How does a small helical protein hold a surface that is greasy in one place and charged a few residues away? That is the problem posed by this site on the phage tail assembly chaperone protein from Halodesulfovibrio aestuarii. Oily side chains need matching oily ones, acids call for positive charge, and exposed backbone wants hydrogen-bonding partners. Structures and outcomes here are all computed, the outcomes by scoring modelled interfaces; nothing was measured.

Target sequence: MSEPTVNEITLIKPITVDGETISTVSMREAIVSDHLEAADMAGPNASNARYEACLLSQLTDIPFGVFVKMPEANYFKLMQEYQDMGKSQSAPMISDAPVSSSANNPDND

Starting binder sequence: SLEEALAFVREVLRGVEGAPSEEVLEEIEREFGEREFERKLEELVRGARRYQREGYSRDNVANVVNHVLASLLRAAMRRKRAR

Predicted structure:
């Protein structure tokens, strides 16, 4: 028996789907066919951003029309969670330097 | 073959920022095994070749391939943690 892997994600701002307000969505793990379906939906002239929106809409079951109209903060949250899914991002015993950057100078430490 | 599928993937991802390193590809193969990894890559290659024939831009094809590899890595890491 195989269960799909699902992350529950709390949105930055609630959205309305079919008349219902929700603040949490589930994002499932993508398989190869999910990516191919997203590419099919996005089409041959789609921007990278359109492809990613199609993919995330599919993985979260948020209708595409709702997905593209939601607050930008929600989109960035979902994209970050998608990119972080499965990554080994542990730095438990490594002291984190404060993350700070000057305006217009990304290399300033 | 796995070698042919990897050659296609490497060519599609040539010059793409964030493309997986060879070390990452080796880790995916380690967790799935050579035959399963080959099957997954061949499914991707068939899809990517179809997109090329249907006029998808090089950037779109590369983006799909890169996203699939990232998803395979995530699945590999889940298998590793589940042991």
């Amino acid at each position: 028996m195989s269960e799909p892997t699902v992350n529950e994600i709390t949105l930055i701002k609630p959205i309305t789907v079919d008349g219902e307000t929700i603040s949490t969505v589930s994002m499932r793990e993508a398989i190869v066919s999910d990516h191919l379906e997203a590419a099919d939906m996005a089409g041959p002239n789609a921007s990278n951003a359109r492809y990613e929106a199609c993919l995330l809409s599919q993985l979260t079951d948020i209708p595409f029309g709702v997905f593209v109209k939601m607050p930008e903060a929600n989109y960035f949250k979902l994209m970050q969670e998608y990119q972080d899914m499965g990554k080994s991002q542990s730095a438990p015993m490594i002291s984190d330097a404060p993350v700070s950057s000057s305006a217009n100078n990304p290399d300033n430490d | 073959s796995l070698e042919e599928a990897l050659a296609f993937v490497r060519e599609v991802l040539r010059g793409v920022e964030g493309a997986p390193s060879e070390e990452v590809l080796e880790e995916i193969e380690r967790e799935f095994g050579e035959r399963e990894f080959e099957r997954k890559l061949e499914e991707l290659v068939r899809g990517a070749r179809r997109y090329q024939r249907e006029g998808y831009s090089r950037d779109n094809v590369a983006n799909v391939v890169n996203h699939v590899l990232a998803s395979l890595l995530r699945a590999a890491m889940r298998r590793k943690r589940a042991r």

The target offers Val32, Leu36 and Ala39 as its greasy patch, with His35 and Asp40 among them, Glu29 to one side, and a loop through Gly43, Pro44 and Ala46. In the starting model, the binder answers with helices 3 and 4 and the loop between them. Its Arg50 forms a salt bridge with Asp40, and its Arg78 forms one with Glu29. Its Tyr51 covers Leu36, Ala39 and Asp40, its Tyr56 lies on Gly43 and Pro44, and its Val68 rests against Val32 and His35. This design is the first current lead.

What happens if the binder's smallest residue on helix 3 gains a side chain, through the substitution G47T?

Prediction: G47T is expected to hurt binding badly, so the current lead stays. Gly47 makes only slight contact with the target's Leu36, and with Thr47 the model finds no reliable placement. Probably there is little room here for added bulk.

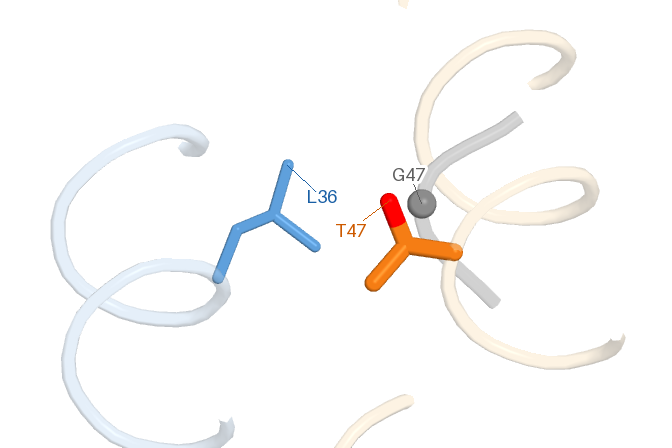
Close-up of G47T near the target's Leu36, with the old side chain in gray, the new one in orange and the target in blue. Here and below, any dashes link polar atoms that lie close in one sampled model; the text counts only contacts that most of the models share.

Can helix 4 give up some bulk? The next candidate pairs V68A there with A19S, in a loop.

Prediction: for A19S/V68A, predicted affinity rises, and the pair becomes the current lead. Residue 19 has no steady target contact before or after. Val68 touches Val32 and His35; Ala68 keeps only His35, while the binder's Leu44 and Leu72 now reach Val32. Perhaps the smaller alanine makes way for them, though the two substitutions are not separated.

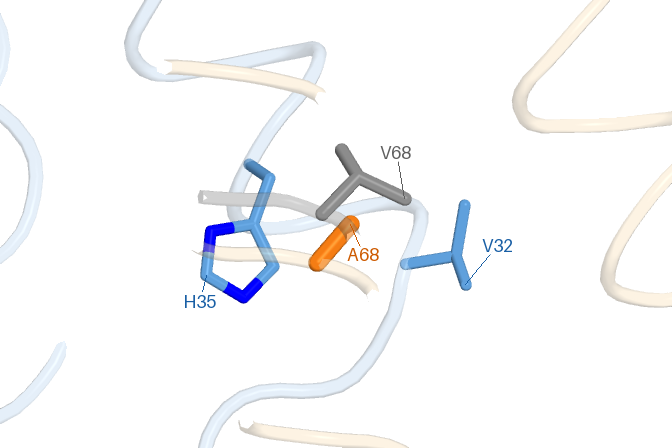
Close-up of V68A with the target's Val32 and His35.

How much does helix 3 depend on the aromatic ring at position 51? Y51A removes it.

Prediction: Y51A is predicted to be strongly deleterious, and the current lead is kept. Tyr51 lies against Leu36, Ala39 and Asp40, and hydrogen-bonds to Asp40 and to the backbone of Leu36. With Ala51 the modelled interface loses its definition. Alanine is likely too small to replace that coverage.

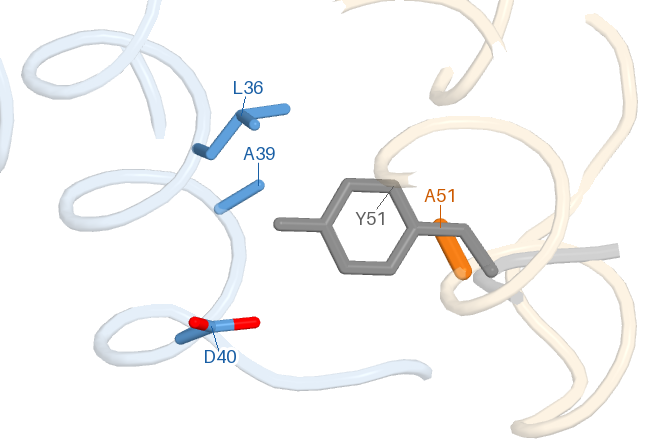
Close-up of Y51A, laid onto the earlier pose, with the target's Leu36, Ala39 and Asp40.

Would valine suit position 47 on helix 3, if R74Q also removes a charge from helix 4?

Prediction: with G47V/R74Q, predicted binding is greatly reduced, so neither substitution is carried forward. Gly47 only grazes Leu36, and Arg74 lies on Gly86. Neither new side chain has a dependable position in the model. Valine, like threonine, adds bulk at 47, which may be the trouble, but R74Q could share the blame.

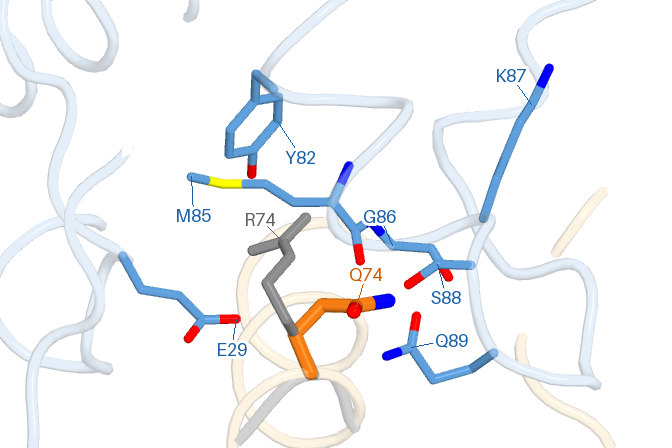
Close-up of R74Q, laid onto the earlier pose, with target residues including Glu29, Tyr82, Met85 and Gly86.

Could two large aromatics on helix 4 cover more of the target? This candidate is N60W/R74Y.

Prediction: N60W/R74Y is expected to reduce affinity severely, and the current lead holds. Both newcomers do find surface: Trp60 meets Ala39, Ala46 and Tyr51, and Tyr74 meets Glu29, Met85 and Gly86. Yet the binder shifts. Asn60 had hydrogen-bonded to the backbone of Ala46, and that is gone, as are Tyr56's contacts with Ala39 and His67's hydrogen bond to Glu52. The new contacts seem not to repay those losses.

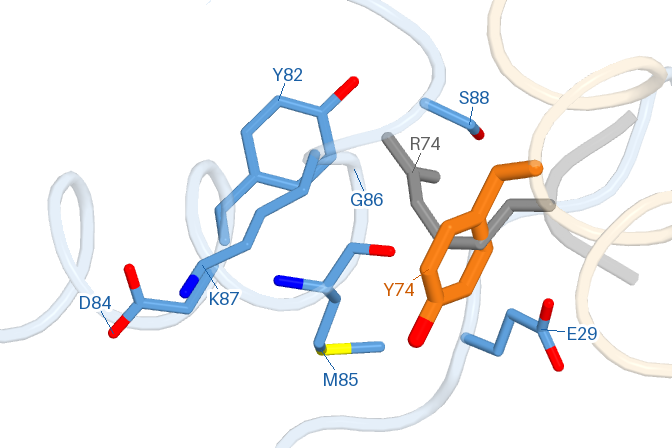
Close-up of R74Y with target residues including Glu29, Met85 and Gly86.

Position 56 sits in the loop between helices 3 and 4. Does it need an aromatic, or will a greasy isoleucine do, as in Y56I?

Prediction: Y56I alone is expected to hurt a great deal, leaving the current lead in place. Tyr56 covers Ala39, Gly43 and Pro44 and hydrogen-bonds to the backbone of Ala39. Ile56 leaves the model without a trustworthy pose. Isoleucine is greasy but has neither a ring nor a hydroxyl, so it cannot make that hydrogen bond.

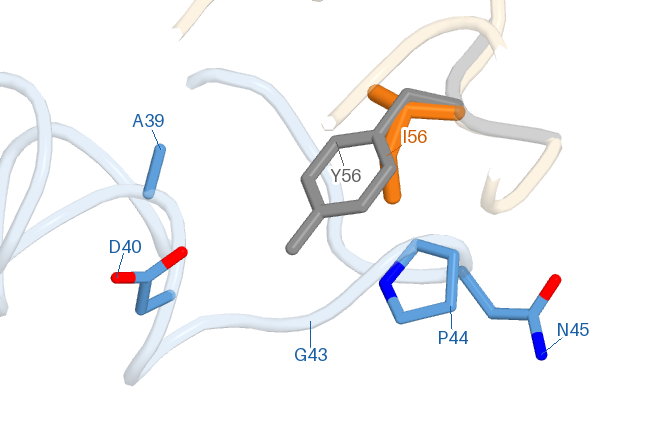
Close-up of Y56I, laid onto the earlier pose, with target residues including Ala39, Gly43 and Pro44.

What if valine returns to position 68 while R74K swaps one positive charge for another, both on helix 4?

Prediction: for A68V/R74K, predicted affinity falls plainly, and the current lead remains. Val68 regains Val32 beside His35, and Lys74 touches Met85 and Gly86. In exchange, Leu44 and Leu72 lose Val32, and Val64 loses Ala39. The valine may be crowding its neighbors, though R74K could also contribute.

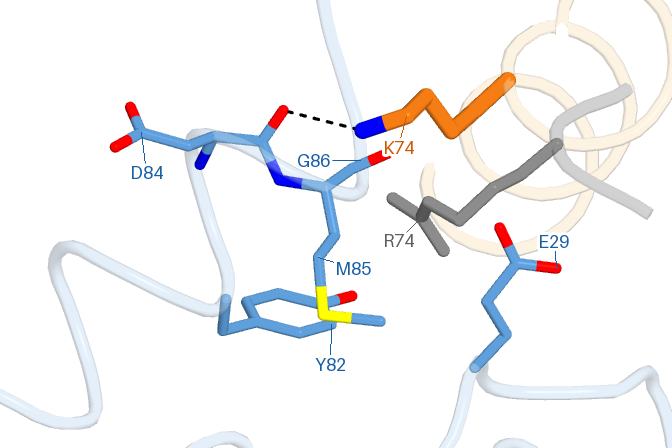
Close-up of R74K with target residues including Glu29, Met85 and Gly86.

Can a residue with no steady target contact still matter? A70F puts a large ring on helix 4.

Prediction: A70F is predicted to be beneficial, and it joins the current lead. Neither Ala70 nor Phe70 holds a steady contact with the target. The one gain listed is a hydrogen bond from the binder's Asn60 to Asn48. The contacts explain little of this result; an effect within the binder itself is possible but not shown.

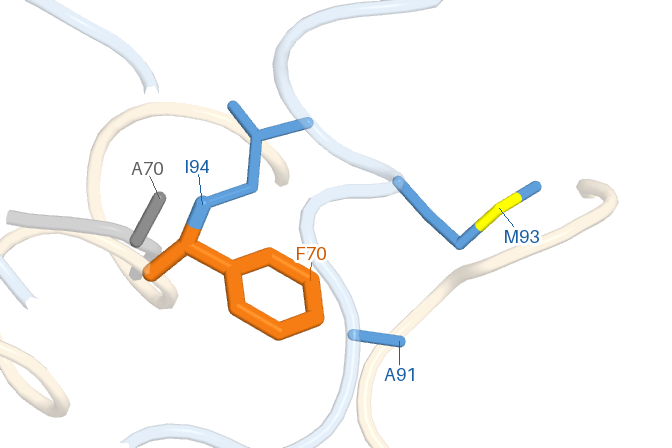
Close-up of A70F with the target's Ala91, Met93 and Ile94.

Next, helix 4 changes at two places, N60S and R78F. Can it do with a shorter polar group and an aromatic in place of a charge?

Prediction: predicted binding is sharply reduced by N60S/R78F, and the current lead is unchanged. Asn60 hydrogen-bonds to Asn48 and to the backbone of Ala46, while Arg78 touches Thr5, hydrogen-bonds to it and forms a salt bridge with Glu29. The altered model offers no dependable interface. Phenylalanine has no charge to pair with Glu29, but the serine may matter too.

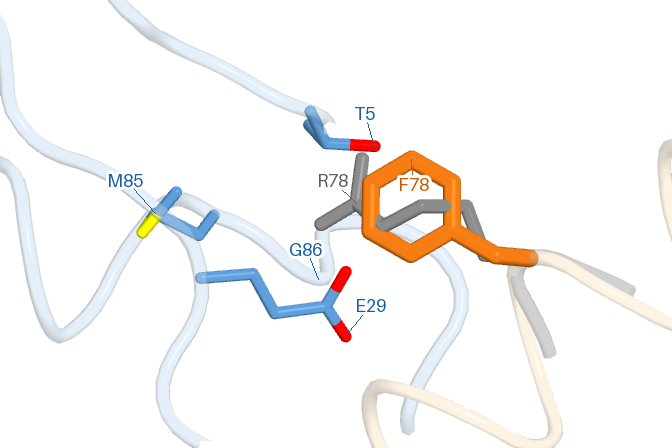
Close-up of R78F, laid onto the earlier pose, with the target's Thr5, Glu29, Met85 and Gly86.

Helix 3 is tested with L44P/E54D. Will it accept a proline and a shorter acid?

Prediction: L44P/E54D is expected to be severely harmful, and the current lead stands. Leu44 rests on Val32, and Glu54 only brushes Pro44; afterward neither position is reliably placed. Proline tends to disrupt helices, which makes it the likelier culprit, though the pair cannot be split.

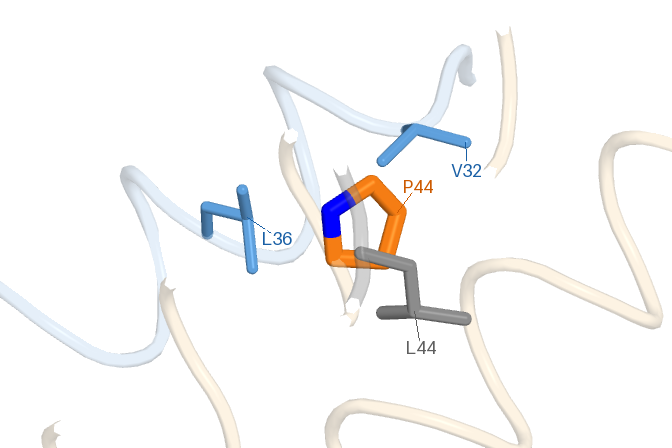
Close-up of L44P, laid onto the earlier pose, with the target's Val32 and Leu36.

Does isoleucine at loop position 56 fare differently when helix 4 also carries A68I?

Prediction: Y56I/A68I is predicted to be highly deleterious, so the current lead keeps its place. Tyr56 contacts Ala39, Gly43 and Pro44, and Ala68 contacts His35, but the model gives neither isoleucine a firm position. Losing the tyrosine probably costs much, as Y56I alone suggests; the share due to A68I is unknown.

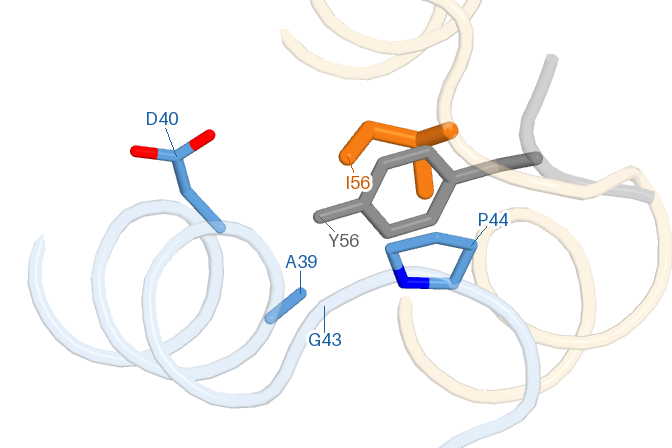
Close-up of Y56I, from the candidate Y56I/A68I, with the target's Ala39, Asp40, Gly43 and Pro44.

What does a tyrosine do in place of a leucine on helix 4, in L73Y?

Prediction: with L73Y, predicted binding is essentially unchanged, and the current lead is retained. Neither Leu73 nor Tyr73 has a steady contact with the target, which fits a neutral result.

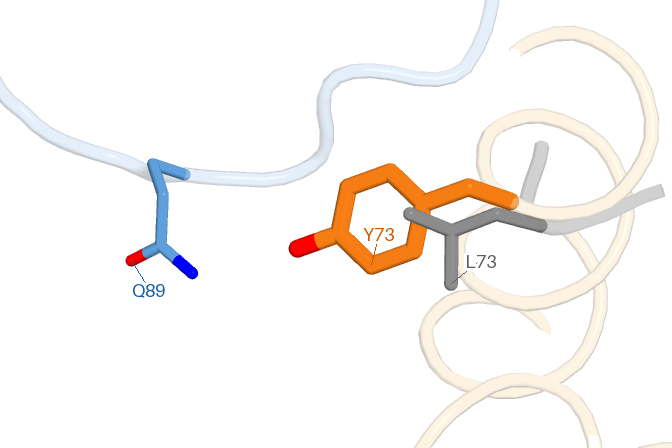
Close-up of L73Y with the target's Gln89.

If greasy is good beside Val32, is a larger greasy group better? L44F tries it on helix 3.

Prediction: L44F is expected to hurt heavily, and it is not adopted. Leu44 lies against Val32, but Phe44 brings no settled pose. Both side chains are greasy, so size or shape is the likelier problem.

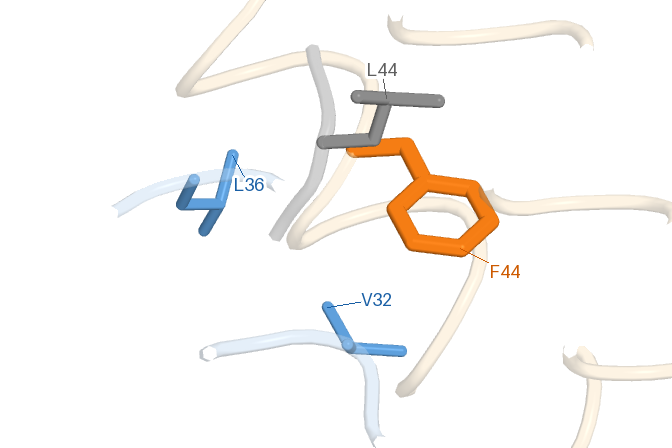
Close-up of L44F with the target's Val32 and Leu36.

Can tryptophan stand in for the loop's Tyr56 while R78E reverses a charge on helix 4?

Prediction: for Y56W/R78E, predicted affinity falls clearly, and the current lead survives. Trp56 still covers Ala39, Gly43 and Pro44 but loses the hydrogen bond to Ala39's backbone. Glu78 touches Thr5 and hydrogen-bonds to the backbone of Gly86, yet an acid cannot form a salt bridge with Glu29. Either loss may contribute.

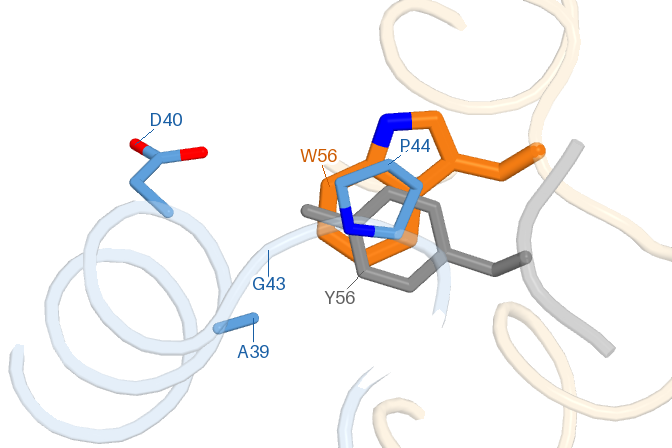
Close-up of Y56W with the target's Ala39, Asp40, Gly43 and Pro44.

Is leucine a workable choice at loop position 56, alongside R81L near the end of helix 4?

Prediction: Y56L/R81L is expected to reduce affinity drastically, and the current lead continues. Tyr56 has its contacts with Ala39, Gly43 and Pro44, whereas Arg81 merely skims Ser88. The modelled pose is no longer credible. Leucine, like isoleucine, lacks the ring and the hydroxyl, though R81L is not ruled out as a cause.

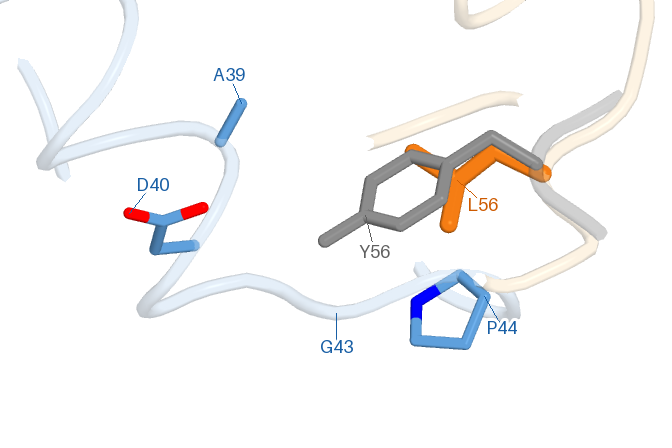
Close-up of Y56L, laid onto the earlier pose, with the target's Ala39, Asp40, Gly43 and Pro44.

Suppose helix 3 keeps its ring at position 51 but drops the hydroxyl, Y51F, while V24E adds an acid on helix 2?

Prediction: V24E/Y51F is expected to help, and it becomes the current lead. Phe51 still covers Leu36, Ala39 and Asp40 but gives up both of Tyr51's hydrogen bonds. Residue 24 has no steady target contact either way, and the binder's Glu54 now sits near Asp40, a like charge that should not help. The contacts therefore don't account for the gain, and the two substitutions are not separated.

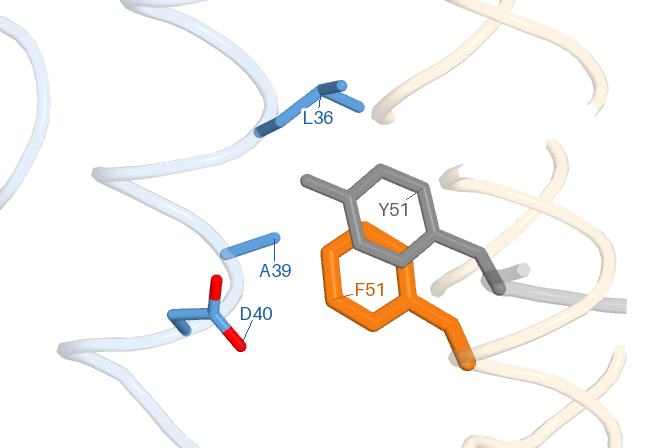
Close-up of Y51F with the target's Leu36, Ala39 and Asp40.

Finally for position 51, what if the side chain disappears altogether, in F51G, with A68V on helix 4?

Prediction: F51G/A68V is predicted to be profoundly deleterious, and the current lead is untouched. Phe51 covers Leu36, Ala39 and Asp40, and Ala68 touches His35; with both changed, no convincing interface remains. Glycine has no side chain to cover the greasy patch, a likely cause, though A68V may add to the harm.

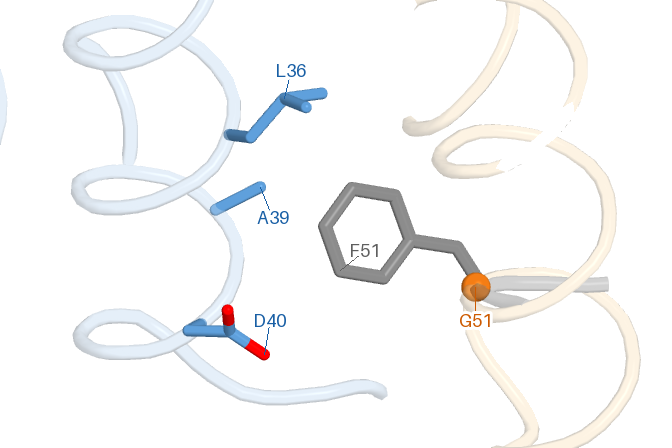
Close-up of F51G, laid onto the earlier pose, with the target's Leu36, Ala39 and Asp40.

The overall best is therefore the candidate carrying A19S, V24E, Y51F, V68A and A70F, with predicted binding far better than the starting design's.

Best binder sequence: SLEEALAFVREVLRGVEGSPSEEELEEIEREFGEREFERKLEELVRGARRFQREGYSRDNVANVVNHALFSLLRAAMRRKRAR

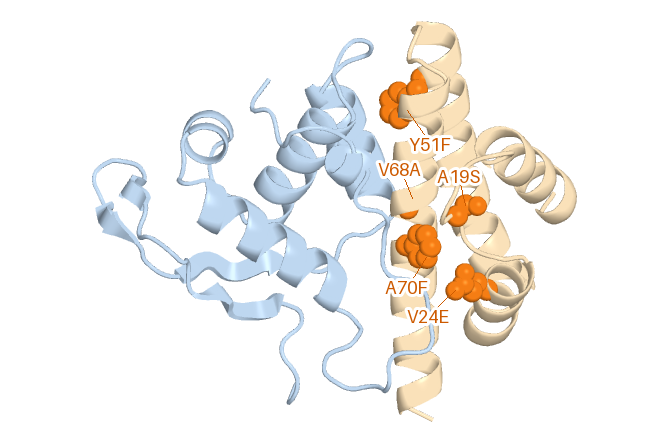
The whole final complex, with the target in pale blue, the binder in pale orange and the side chains that differ from the start as orange spheres.

What does this target want from a binder? The predictions favor an aromatic at position 51 over Leu36, Ala39 and Asp40: tyrosine and phenylalanine both serve, while alanine fails alone and glycine fails in a pair. They favor tyrosine at 56, where isoleucine fails alone and leucine and tryptophan do poorly in pairs. Leucine at 44 suits Val32 better than the larger phenylalanine. Alanine at 68 appears in the best design, and larger groups there do worse, but always with a partner substitution, so that lesson is tentative.

Charge should answer charge: Arg50 faces Asp40 and Arg78 faces Glu29, although Arg50 was never varied and Arg78 only in pairs. Asn60 is worth keeping for its hydrogen bond to the loop backbone, with the same caution. The predictions advise against adding bulk at Gly47, where threonine alone is costly, and against proline in helix 3. Away from the contacts, Phe70 is expected to help for reasons the interface does not reveal.